# Side-chain replacements in a nanobody against receptor-type tyrosine-protein phosphatase beta

Target, a fibronectin type-III domain of human receptor-type tyrosine-protein phosphatase beta: VPDKVQGVSVSNSARSDYLRVSWVHATGDFDHYEVTIKNKNNFIQTKSIPKSENECVFVQLVPGRLYSVTVTTKSGQYEANEQGNGRTIPEPVKDLTLRN

Starting nanobody and initial reference, numbered sequentially along the chain: EVQLVESGGGLVQPGGSLRLSCAASGVDLSYNTVGWFRQAPGKGREFVATHKSNDYDDRTNYADSVKGRFTISRDNAGNSVYLQMNSLRAEDTAVYYCLFLKISDSPDYRSRQYWGQGTQVTVSS

Predicted complex (target, then binder):
Amino acid sequence: VPDKVQGVSVSNSARSDYLRVSWVHATGDFDHYEVTIKNKNNFIQTKSIPKSENECVFVQLVPGRLYSVTVTTKSGQYEANEQGNGRTIPEPVKDLTLRN
Amino acid sequence: EVQLVESGGGLVQPGGSLRLSCAASGVDLSYNTVGWFRQAPGKGREFVATHKSNDYDDRTNYADSVKGRFTISRDNAGNSVYLQMNSLRAEDTAVYYCLFLKISDSPDYRSRQYWGQGTQVTVSS
């Protein structure tokens, strides 16, 4: 069974349609990562990420929405995963740009 | 230049306590993941604890082997992270490394992992 990743971090980079997912590389032998993002309304996307990488981004997301993220380390038929959460920024109020 | 400097390691008896410190320079630890990993002789690097804090997520994770015994914390003003280690066991013997994962704000740049040089913790009678 491969080691899971650690330190799964999710950032919206101050954007309403974007989340970046980063992690500390898994140790030991494994083939690659799979990163899955979902929200509570049945939205699901999965990306396959090479073992040499430790991050990926998701775009065209819904503003102001909480997403759950799972980073899975794959080794043949074995896997291990770790989770994180991130929220996209809400769209700005249309008639307010300099209130504070 | 980012530097992470660990301190507080040493020799302690089983059941004892130590507090590790990691002082950061060249980087602001706010809004980024900080953590601790360890490496025992002849073994791979092992996760111990992380604390992540951003505008929307403030979480602490521990390895199962240390839950209830270790506590990670972060100093708001001192740009430092700590690991309080209680009820130490022989299997906790390792070099402990401070981790800083700087997540990128730009699609053009990758996130970066920064590590300290480590501090030795030895749990032995």
């Amino acid at each position: 069974v491969p080691d899971k990743v650690q330190g799964v971090s999710v950032s919206n980079s101050a954007r309403s349609d974007y989340l970046r997912v980063s992690w500390v590389h898994a140790t030991g032998d494994f083939d690659h990562y799979e990163v899955t993002i979902k929200n509570k309304n049945n939205f699901i996307q999965t990306k396959s990420i090479p073992k040499s990488e430790n991050e990926c981004v998701f775009v065209q997301l819904v503003p102001g929405r909480l997403y759950s993220v799972t980073v899975t380390t794959k080794s043949g038929q074995y896997e291990a995963n770790e989770q994180g959460n991130g929220r996209t920024i809400p769209e700005p109020v249309k008639d307010l740009t300099l209130r504070n | 230049e980012v530097q992470l400097v660990e301190s507080g390691g040493g020799l302690v008896q089983p059941g004892g306590s130590l507090r590790l410190s990691c002082a950061a320079s060249g980087v602001d630890l706010s809004y980024n993941t900080v953590g601790w990993f360890r490496q025992a002789p002849g073994k791979g690097r092992e996760f111990v604890a992380t604390h992540k804090s951003n505008d929307y997520d403030d979480r602490t994770n521990y390895a199962d082997s240390v839950k209830g015994r270790f506590t990670i914390s972060r100093d708001n003003a001192g740009n430092s992270v700590y690991l309080q280690m209680n009820s130490l066991r022989a299997e906790d013997t390792a070099v402990y490394y401070c981790l800083f994962l700087k997540i990128s704000d730009s699609p053009d740049y990758r996130s970066r992992q920064y590590w300290g040089q480590g501090t030795q913790v030895t749990v032995s009678s």

All structures and binding changes described here were computed, and none was observed experimentally.

## Asp105Gln + Ser111Leu

In the nanobody's CDR3, Asp105 grazed target Ser11 and Ser13, while Ser111 hydrogen-bonded to target Ser22 and Glu55. Replacing both was predicted to impair binding. No reliable pose emerged, possibly because leucine lacks the hydroxyl that suited these polar partners.

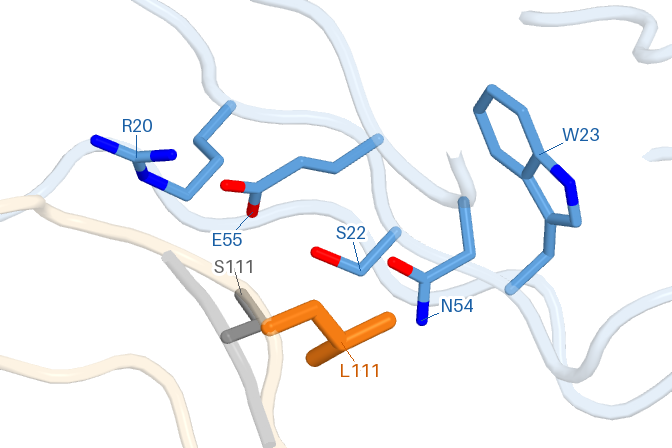
Ser111Leu overlaid on the reference pose near target Ser22 and Glu55, with the old side chain gray, the new one orange and target residues blue. Throughout, dashed lines are the polar contacts of just the one model drawn; the text goes by what most predictions agree on, which may be fewer bonds.

## Thr33His + Ser104Lys

Thr33 in CDR1 lay against target Gly7 and hydrogen-bonded to Ser9, and the backbone of Ser104 in CDR3 bonded to target Arg20. Predicted binding was weaker, and the binder's placement became uncertain. Histidine may have crowded the strand, or lysine may have been repelled by Arg20.

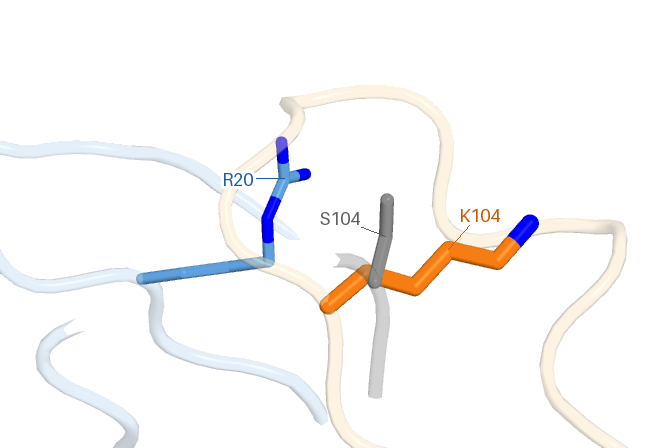
Ser104Lys overlaid on the reference pose beside target Arg20.

## Leu101Tyr

Leu101 in CDR3 rested against target Ser22 and Trp23. Tyrosine was predicted to destabilize the complex. Without a dependable pose the cause was unclear, although the site may accommodate a long, hydroxyl-tipped side chain poorly.

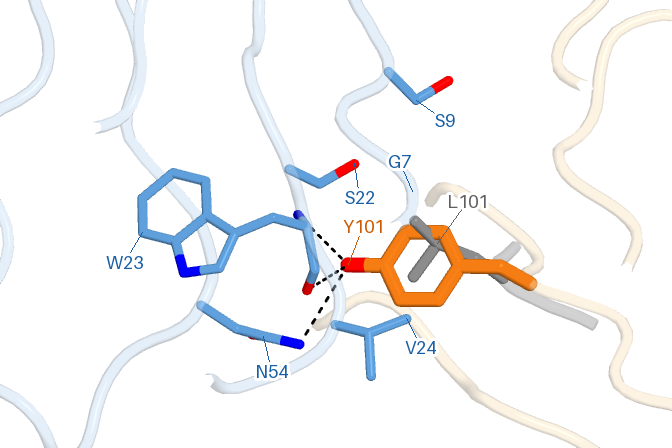
Leu101Tyr with target Ser22, Trp23 and Val24.

## Thr50Gln + Asp57Gln

In CDR2, Thr50 and Asp57 made only marginal contact with target Gly7 and Asn85, respectively. The predicted effect was negative. The model could not place the binder with confidence, perhaps because a longer side chain lacked room at one of these positions.

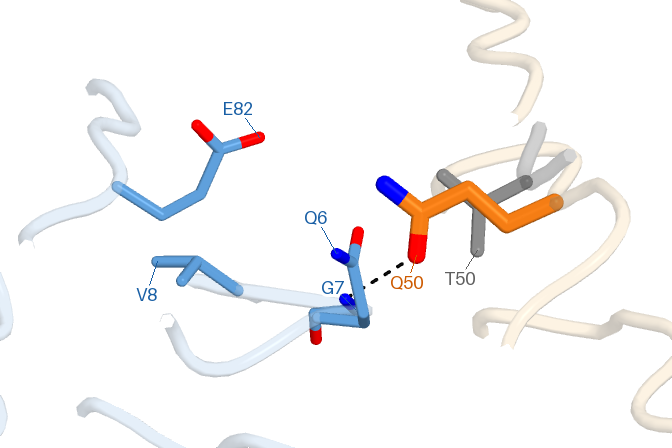
Thr50Gln near target Gln6, Gly7 and Glu82.

## Asp57Arg + Asp105Asn

Asp57 brushed target Asn85, and Asp105 brushed target Ser11 and Ser13. Predicted binding was essentially unchanged, and the reference was kept. The binder adopted a different pose, in which Asn105 contacted target Gln45 and Val59 and hydrogen-bonded to the Val59 backbone, while Arg57 had no consistent partner. The result therefore said little about either position at the original site.

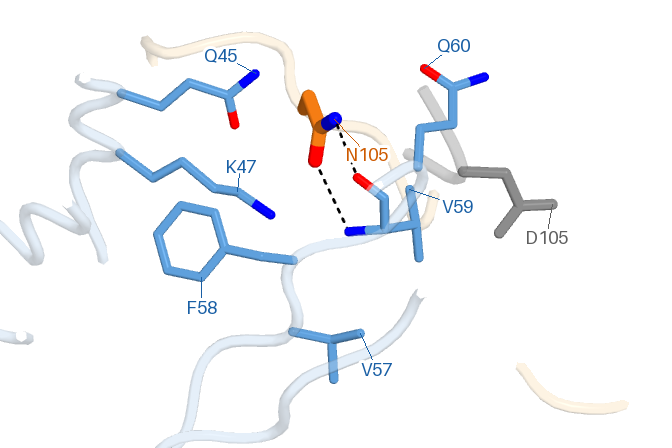
Asp105Asn near target Gln45 and Val59, with the old binder overlaid on the new pose.

## Lys52Asn + Leu101Phe

Lys52 in CDR2 hydrogen-bonded to the backbone of target Val8, and Leu101 lay on target Ser22 and Trp23. The pair was predicted to stabilize the complex and became the reference.

Asn52 kept the backbone bond, and Phe101 extended the packing to target Val24. Binder Phe37 gained contact with target Thr27, while binder Ile103 lost contact with target Val10, Ser11 and Arg20. A broader nonpolar surface at 101 plausibly helped, as might a shorter, neutral donor at 52, but the contributions were not separated.

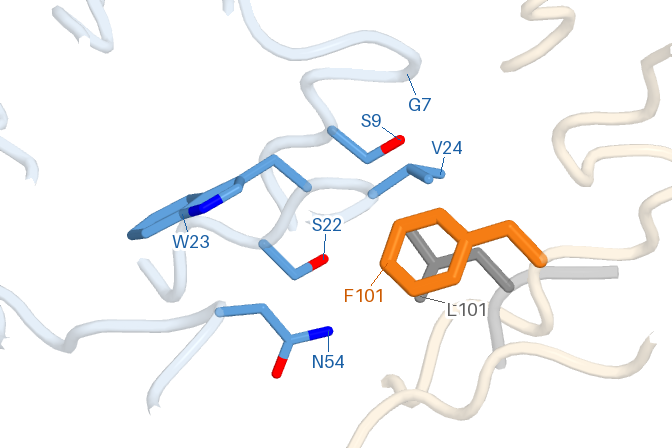
Leu101Phe with target Ser22, Trp23 and Val24.

## Thr33His + Ser106Glu

In the new reference, Thr33 only skimmed target Gly7 and Ser9, and Ser106 in CDR3 bonded through its backbone to target Arg20. These replacements were predicted to impair binding. His33 packed against Gly7 and Ser9 and bonded to the Gly7 backbone, but binder Asn52 lost its bond to target Val8, suggesting that the ring disturbed a neighboring interaction. Glu106 kept the backbone bond without forming a salt bridge.

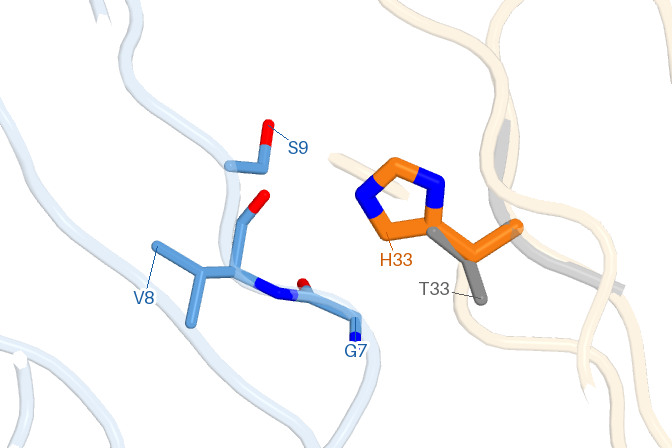
Thr33His beside target Gly7, Val8 and Ser9.

## Ile103Gln

Ile103 in CDR3 lay against target Ser9. With glutamine, predicted binding was stronger, and this design became the reference.

Gln103 retained the packing and added a hydrogen bond to Ser9, so an amide probably suited this polar strand better than a hydrocarbon did. Binder Asn52, Tyr56 and Asp57 also gained contacts with target Gly7, Leu66 and Asn85, respectively, although binder Arg59 lost a salt bridge to target Glu82.

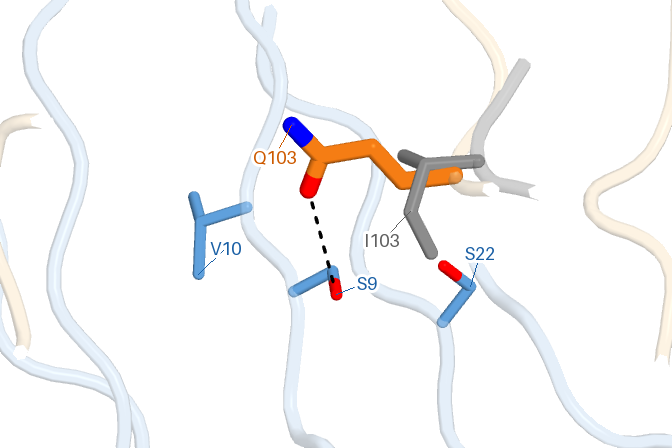
Ile103Gln with target Ser9, Val10 and Ser22.

## Phe101Tyr

Phe101 covered target Ser22, Trp23 and Val24. Adding a hydroxyl to its ring was predicted to destabilize the complex severely. Tyr101 hydrogen-bonded to Ser22 and still touched Trp23 and Val24, but binder Gln103 formed new bonds to target Arg20 and Ser22, and binder Asp57 lost its bonds to target Asn85. Accommodating the hydroxyl may have shifted the binder at the expense of CDR2, in keeping with tyrosine's earlier result here.

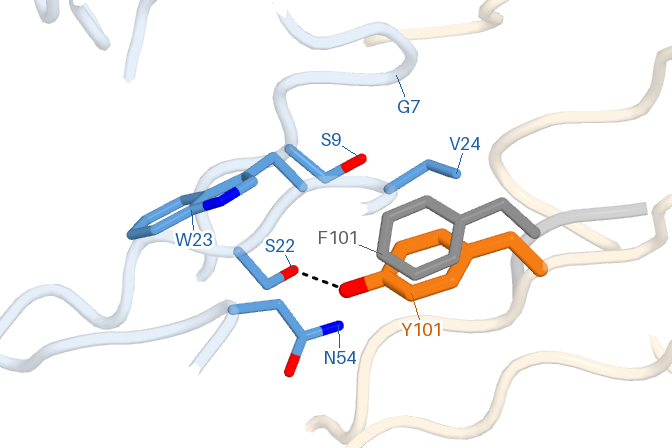
Phe101Tyr with target Ser22, Trp23 and Val24.

## Arg59Gly + Tyr109His

Arg59 in CDR2 lay against target Gln83 and hydrogen-bonded to its backbone, whereas Tyr109 in CDR3 grazed target Arg20. The predicted effect was strongly negative, and no reliable pose was found. Removing the arginine side chain seemed the likelier cause, though neither replacement was tested alone.

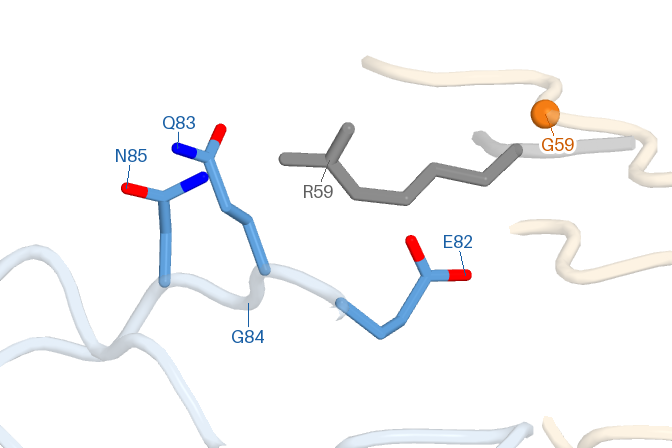
Arg59Gly overlaid on the reference pose near target Glu82 and Gln83.

## Tyr56Glu + Phe101Asp

Tyr56 in CDR2 contacted target Leu66, Asn85, Gly86 and Arg87, while Phe101 spanned target Ser22 to Val24. Predicted binding was much weaker. Glu56 formed a salt bridge with Arg87 and Asp101 hydrogen-bonded to Ser22, but the packing on Trp23 and Val24 disappeared, as did the contacts of binder Thr50 with target Gln6. The new polar interactions apparently could not compensate for the lost nonpolar surface.

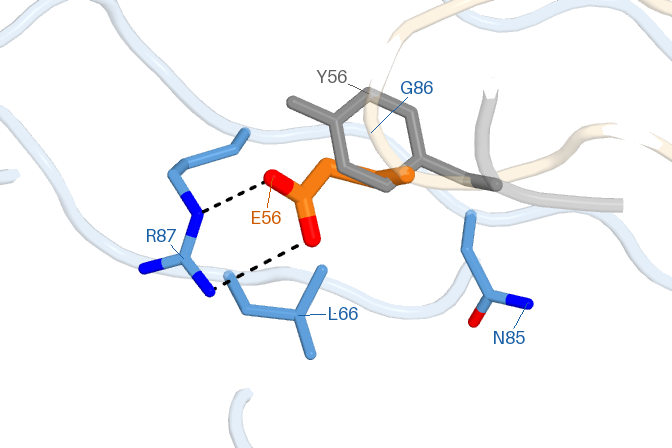
Tyr56Glu with target Leu66, Asn85, Gly86 and Arg87.

## Pro107Asn + Arg110Tyr

In CDR3, Pro107 touched target Ser13 and bonded through its backbone to target Arg20, and Arg110 brushed target Glu55. The combination was predicted to impair binding. Neither new residue held a consistent contact, and binder Tyr56 lost target Leu66. Proline may have fixed the loop's shape, and arginine may have complemented the nearby acidic residues.

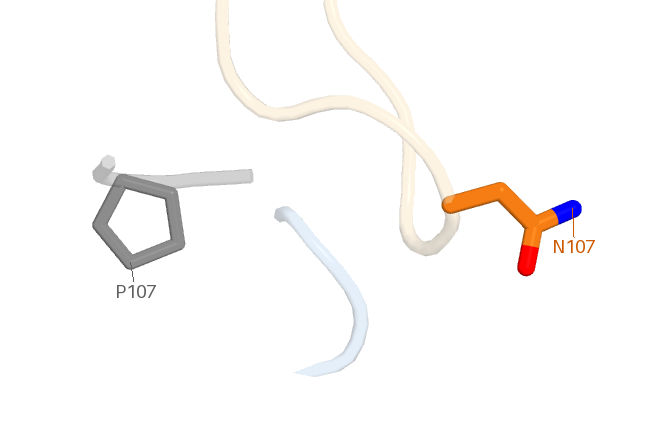
Pro107Asn with the old binder overlaid on the new pose and no target residue close enough to be drawn.

## Thr50Gln

In this reference, Thr50 packed against target Gln6 and hydrogen-bonded to it. Glutamine was predicted to destabilize the complex greatly, leaving no trustworthy pose. Because glutamine can also form hydrogen bonds, its length or lack of threonine's branched shape was probably responsible.

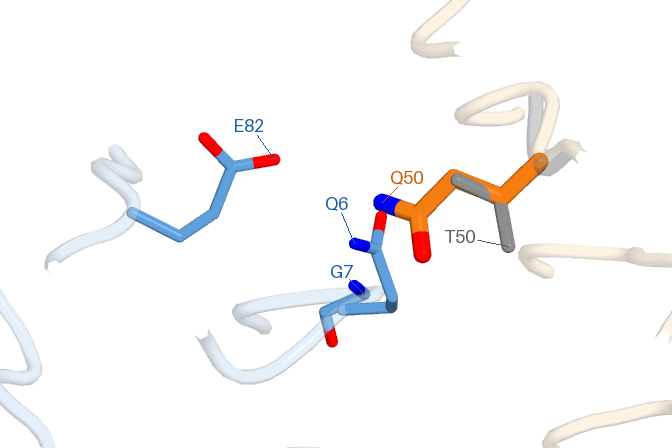
Thr50Gln overlaid on the reference pose near target Gln6, Gly7 and Glu82.

## Thr33Ile + Arg110Phe

Thr33 rested on target Gly7, and Arg110 lay at the edge of target Glu55. Predicted binding was far weaker with the two hydrophobic replacements. Ile33 additionally reached target Val24, while Phe110 remained peripheral. Binder Thr50 bonded to the backbone of target Gln6 in place of its former bond, and binder Asn52 and Asp57 lost packing. Bulk at 33 may have displaced CDR2, and the lost charge at 110 may also have mattered.

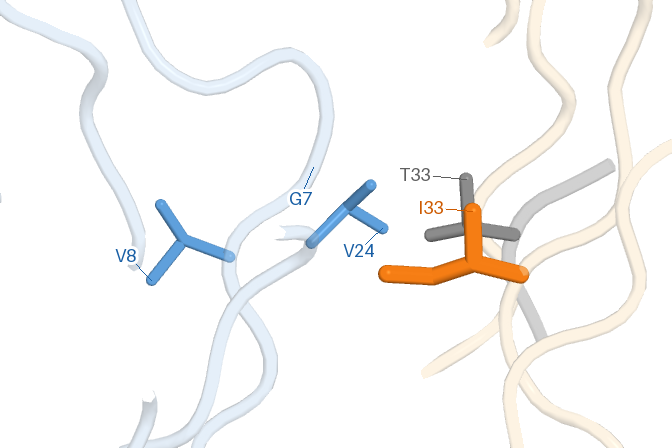
Thr33Ile with target Gly7, Val8 and Val24.

## Ser53Arg + Tyr56Leu

Ser53 in CDR2 had no consistent target partner, while Tyr56 lay across target Leu66, Asn85, Gly86 and Arg87. The predicted effect was positive, and the design became the reference. Arg53 likewise had no steady partner, and Leu56 touched only Asn85 and Gly86. These contacts did not explain the gain, which could not be assigned to either replacement.

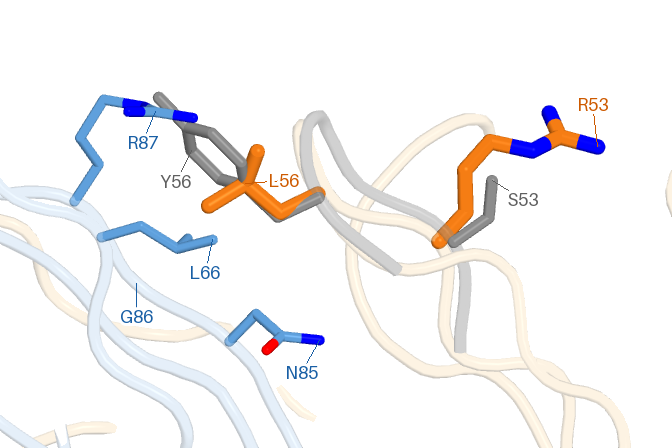
Tyr56Leu and Ser53Arg, with target Leu66, Asn85, Gly86 and Arg87.

## Thr50Asn + Phe101Ser

Thr50 bonded to target Gln6, and Phe101 packed from target Ser22 to Val24. Replacing both was predicted to impair binding severely, and the pose became unreliable. Serine probably left the patch around Val24 poorly covered, while asparagine may not have reproduced threonine's fit.

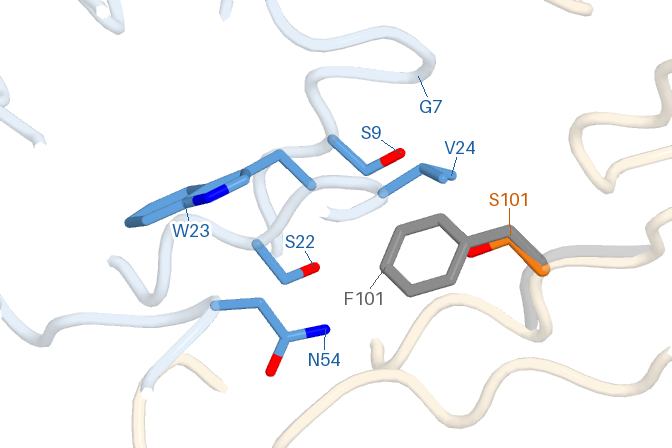
Phe101Ser overlaid on the reference pose near target Ser22, Trp23 and Val24.

## Leu56Met + Phe101Thr

Leu56 lay on target Asn85 and Gly86, and Phe101 on target Ser22, Trp23 and Val24. Predicted binding was again much weaker. Met56 contacted Gly86 and Arg87, whereas Thr101 scarcely reached Ser22 and Val24. Binder Thr33 and Thr50 lost their contacts with target Gly7 and Gln6, respectively. Loss of the ring was the likely main cause, although methionine's share was unknown.

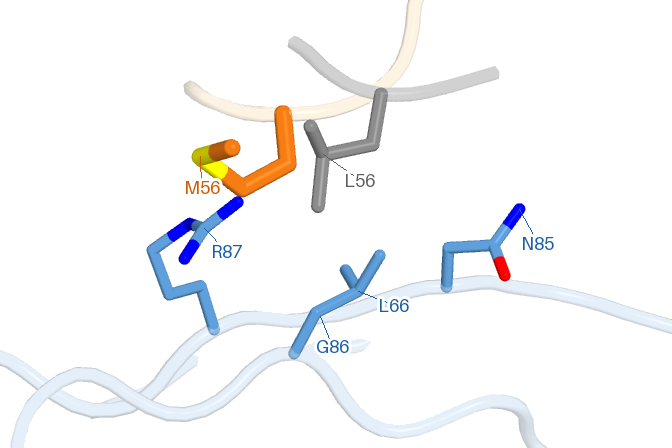
Leu56Met with target Asn85, Gly86 and Arg87.

## Thr50Val + Asp105Glu

Thr50 hydrogen-bonded to target Gln6, and the backbone of Asp105 bonded to target Ser13. This pair was predicted to destabilize the complex. Val50 kept the packing but lost the hydrogen bond, while Glu105 retained its backbone bond and added a bond to target Ser11. Since valine closely matches threonine in shape, the missing hydroxyl was a plausible cause.

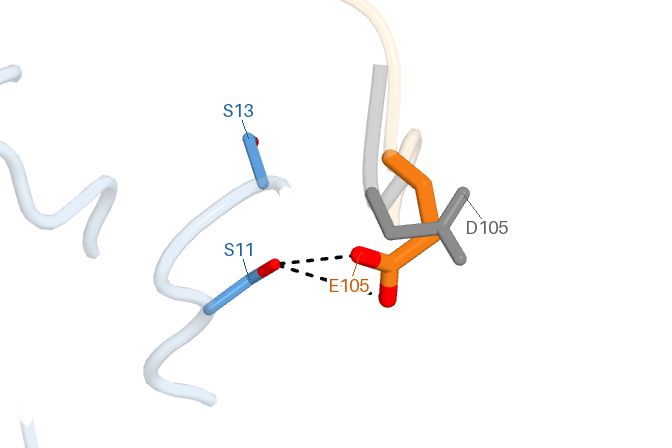
Asp105Glu with target Ser11 and Ser13.

## Leu56Gln

Leu56 packed against target Asn85 and Gly86. With glutamine, the predicted effect was negative. Gln56 touched the same residues without forming a hydrogen bond, so its amide may have given up contact with water for little return.

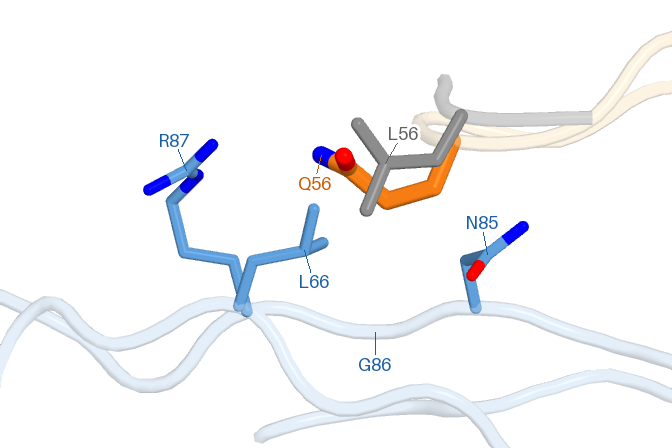
Leu56Gln with target Asn85 and Gly86.

## Final design and requirements of the target

The best design carried Lys52Asn + Ser53Arg + Tyr56Leu + Leu101Phe + Ile103Gln. Its interface was modelled with confidence, and its predicted binding was much stronger than that of the starting nanobody.

Final sequence: EVQLVESGGGLVQPGGSLRLSCAASGVDLSYNTVGWFRQAPGKGREFVATHNRNDLDDRTNYADSVKGRFTISRDNAGNSVYLQMNSLRAEDTAVYYCLFFKQSDSPDYRSRQYWGQGTQVTVSS

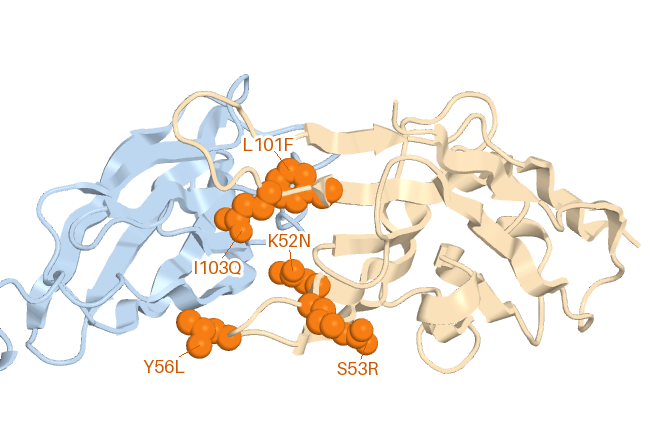
The final complex, with the target pale blue, the binder pale orange and side chains differing from the start shown as orange spheres.

The predictions favored a nonpolar contact surrounded by closely fitted hydrogen bonds. Binder Phe101 covered target Ser22 to Val24, supported by binder Leu99 on Val24. Tyrosine at 101 was unfavorable on its own, and small polar or acidic residues there appeared only in much weaker designs. Beside it, glutamine at 103 was preferred to isoleucine against target Ser9.

Along target Gln6 to Val8, the predictions favored compact polar side chains: binder Thr33, Thr50 and Asn52. Against target Gln83 to Gly86, binder Arg59 and Asp57 supplied hydrogen bonds, and leucine at 56 was preferred to glutamine. In CDR3, the backbone of residues 105 to 107 bonded to target Ser13 and Arg20, Arg110 paired with target Glu53, and Ser111 bonded to target Ser22.

The predictions argued against glutamine at binder position 50 and, on the weaker evidence of paired replacements, against enlarging Thr33 or replacing Arg59, Pro107, Arg110 or Ser111. A new hydrogen bond or salt bridge was generally not enough when existing contacts were lost along with it.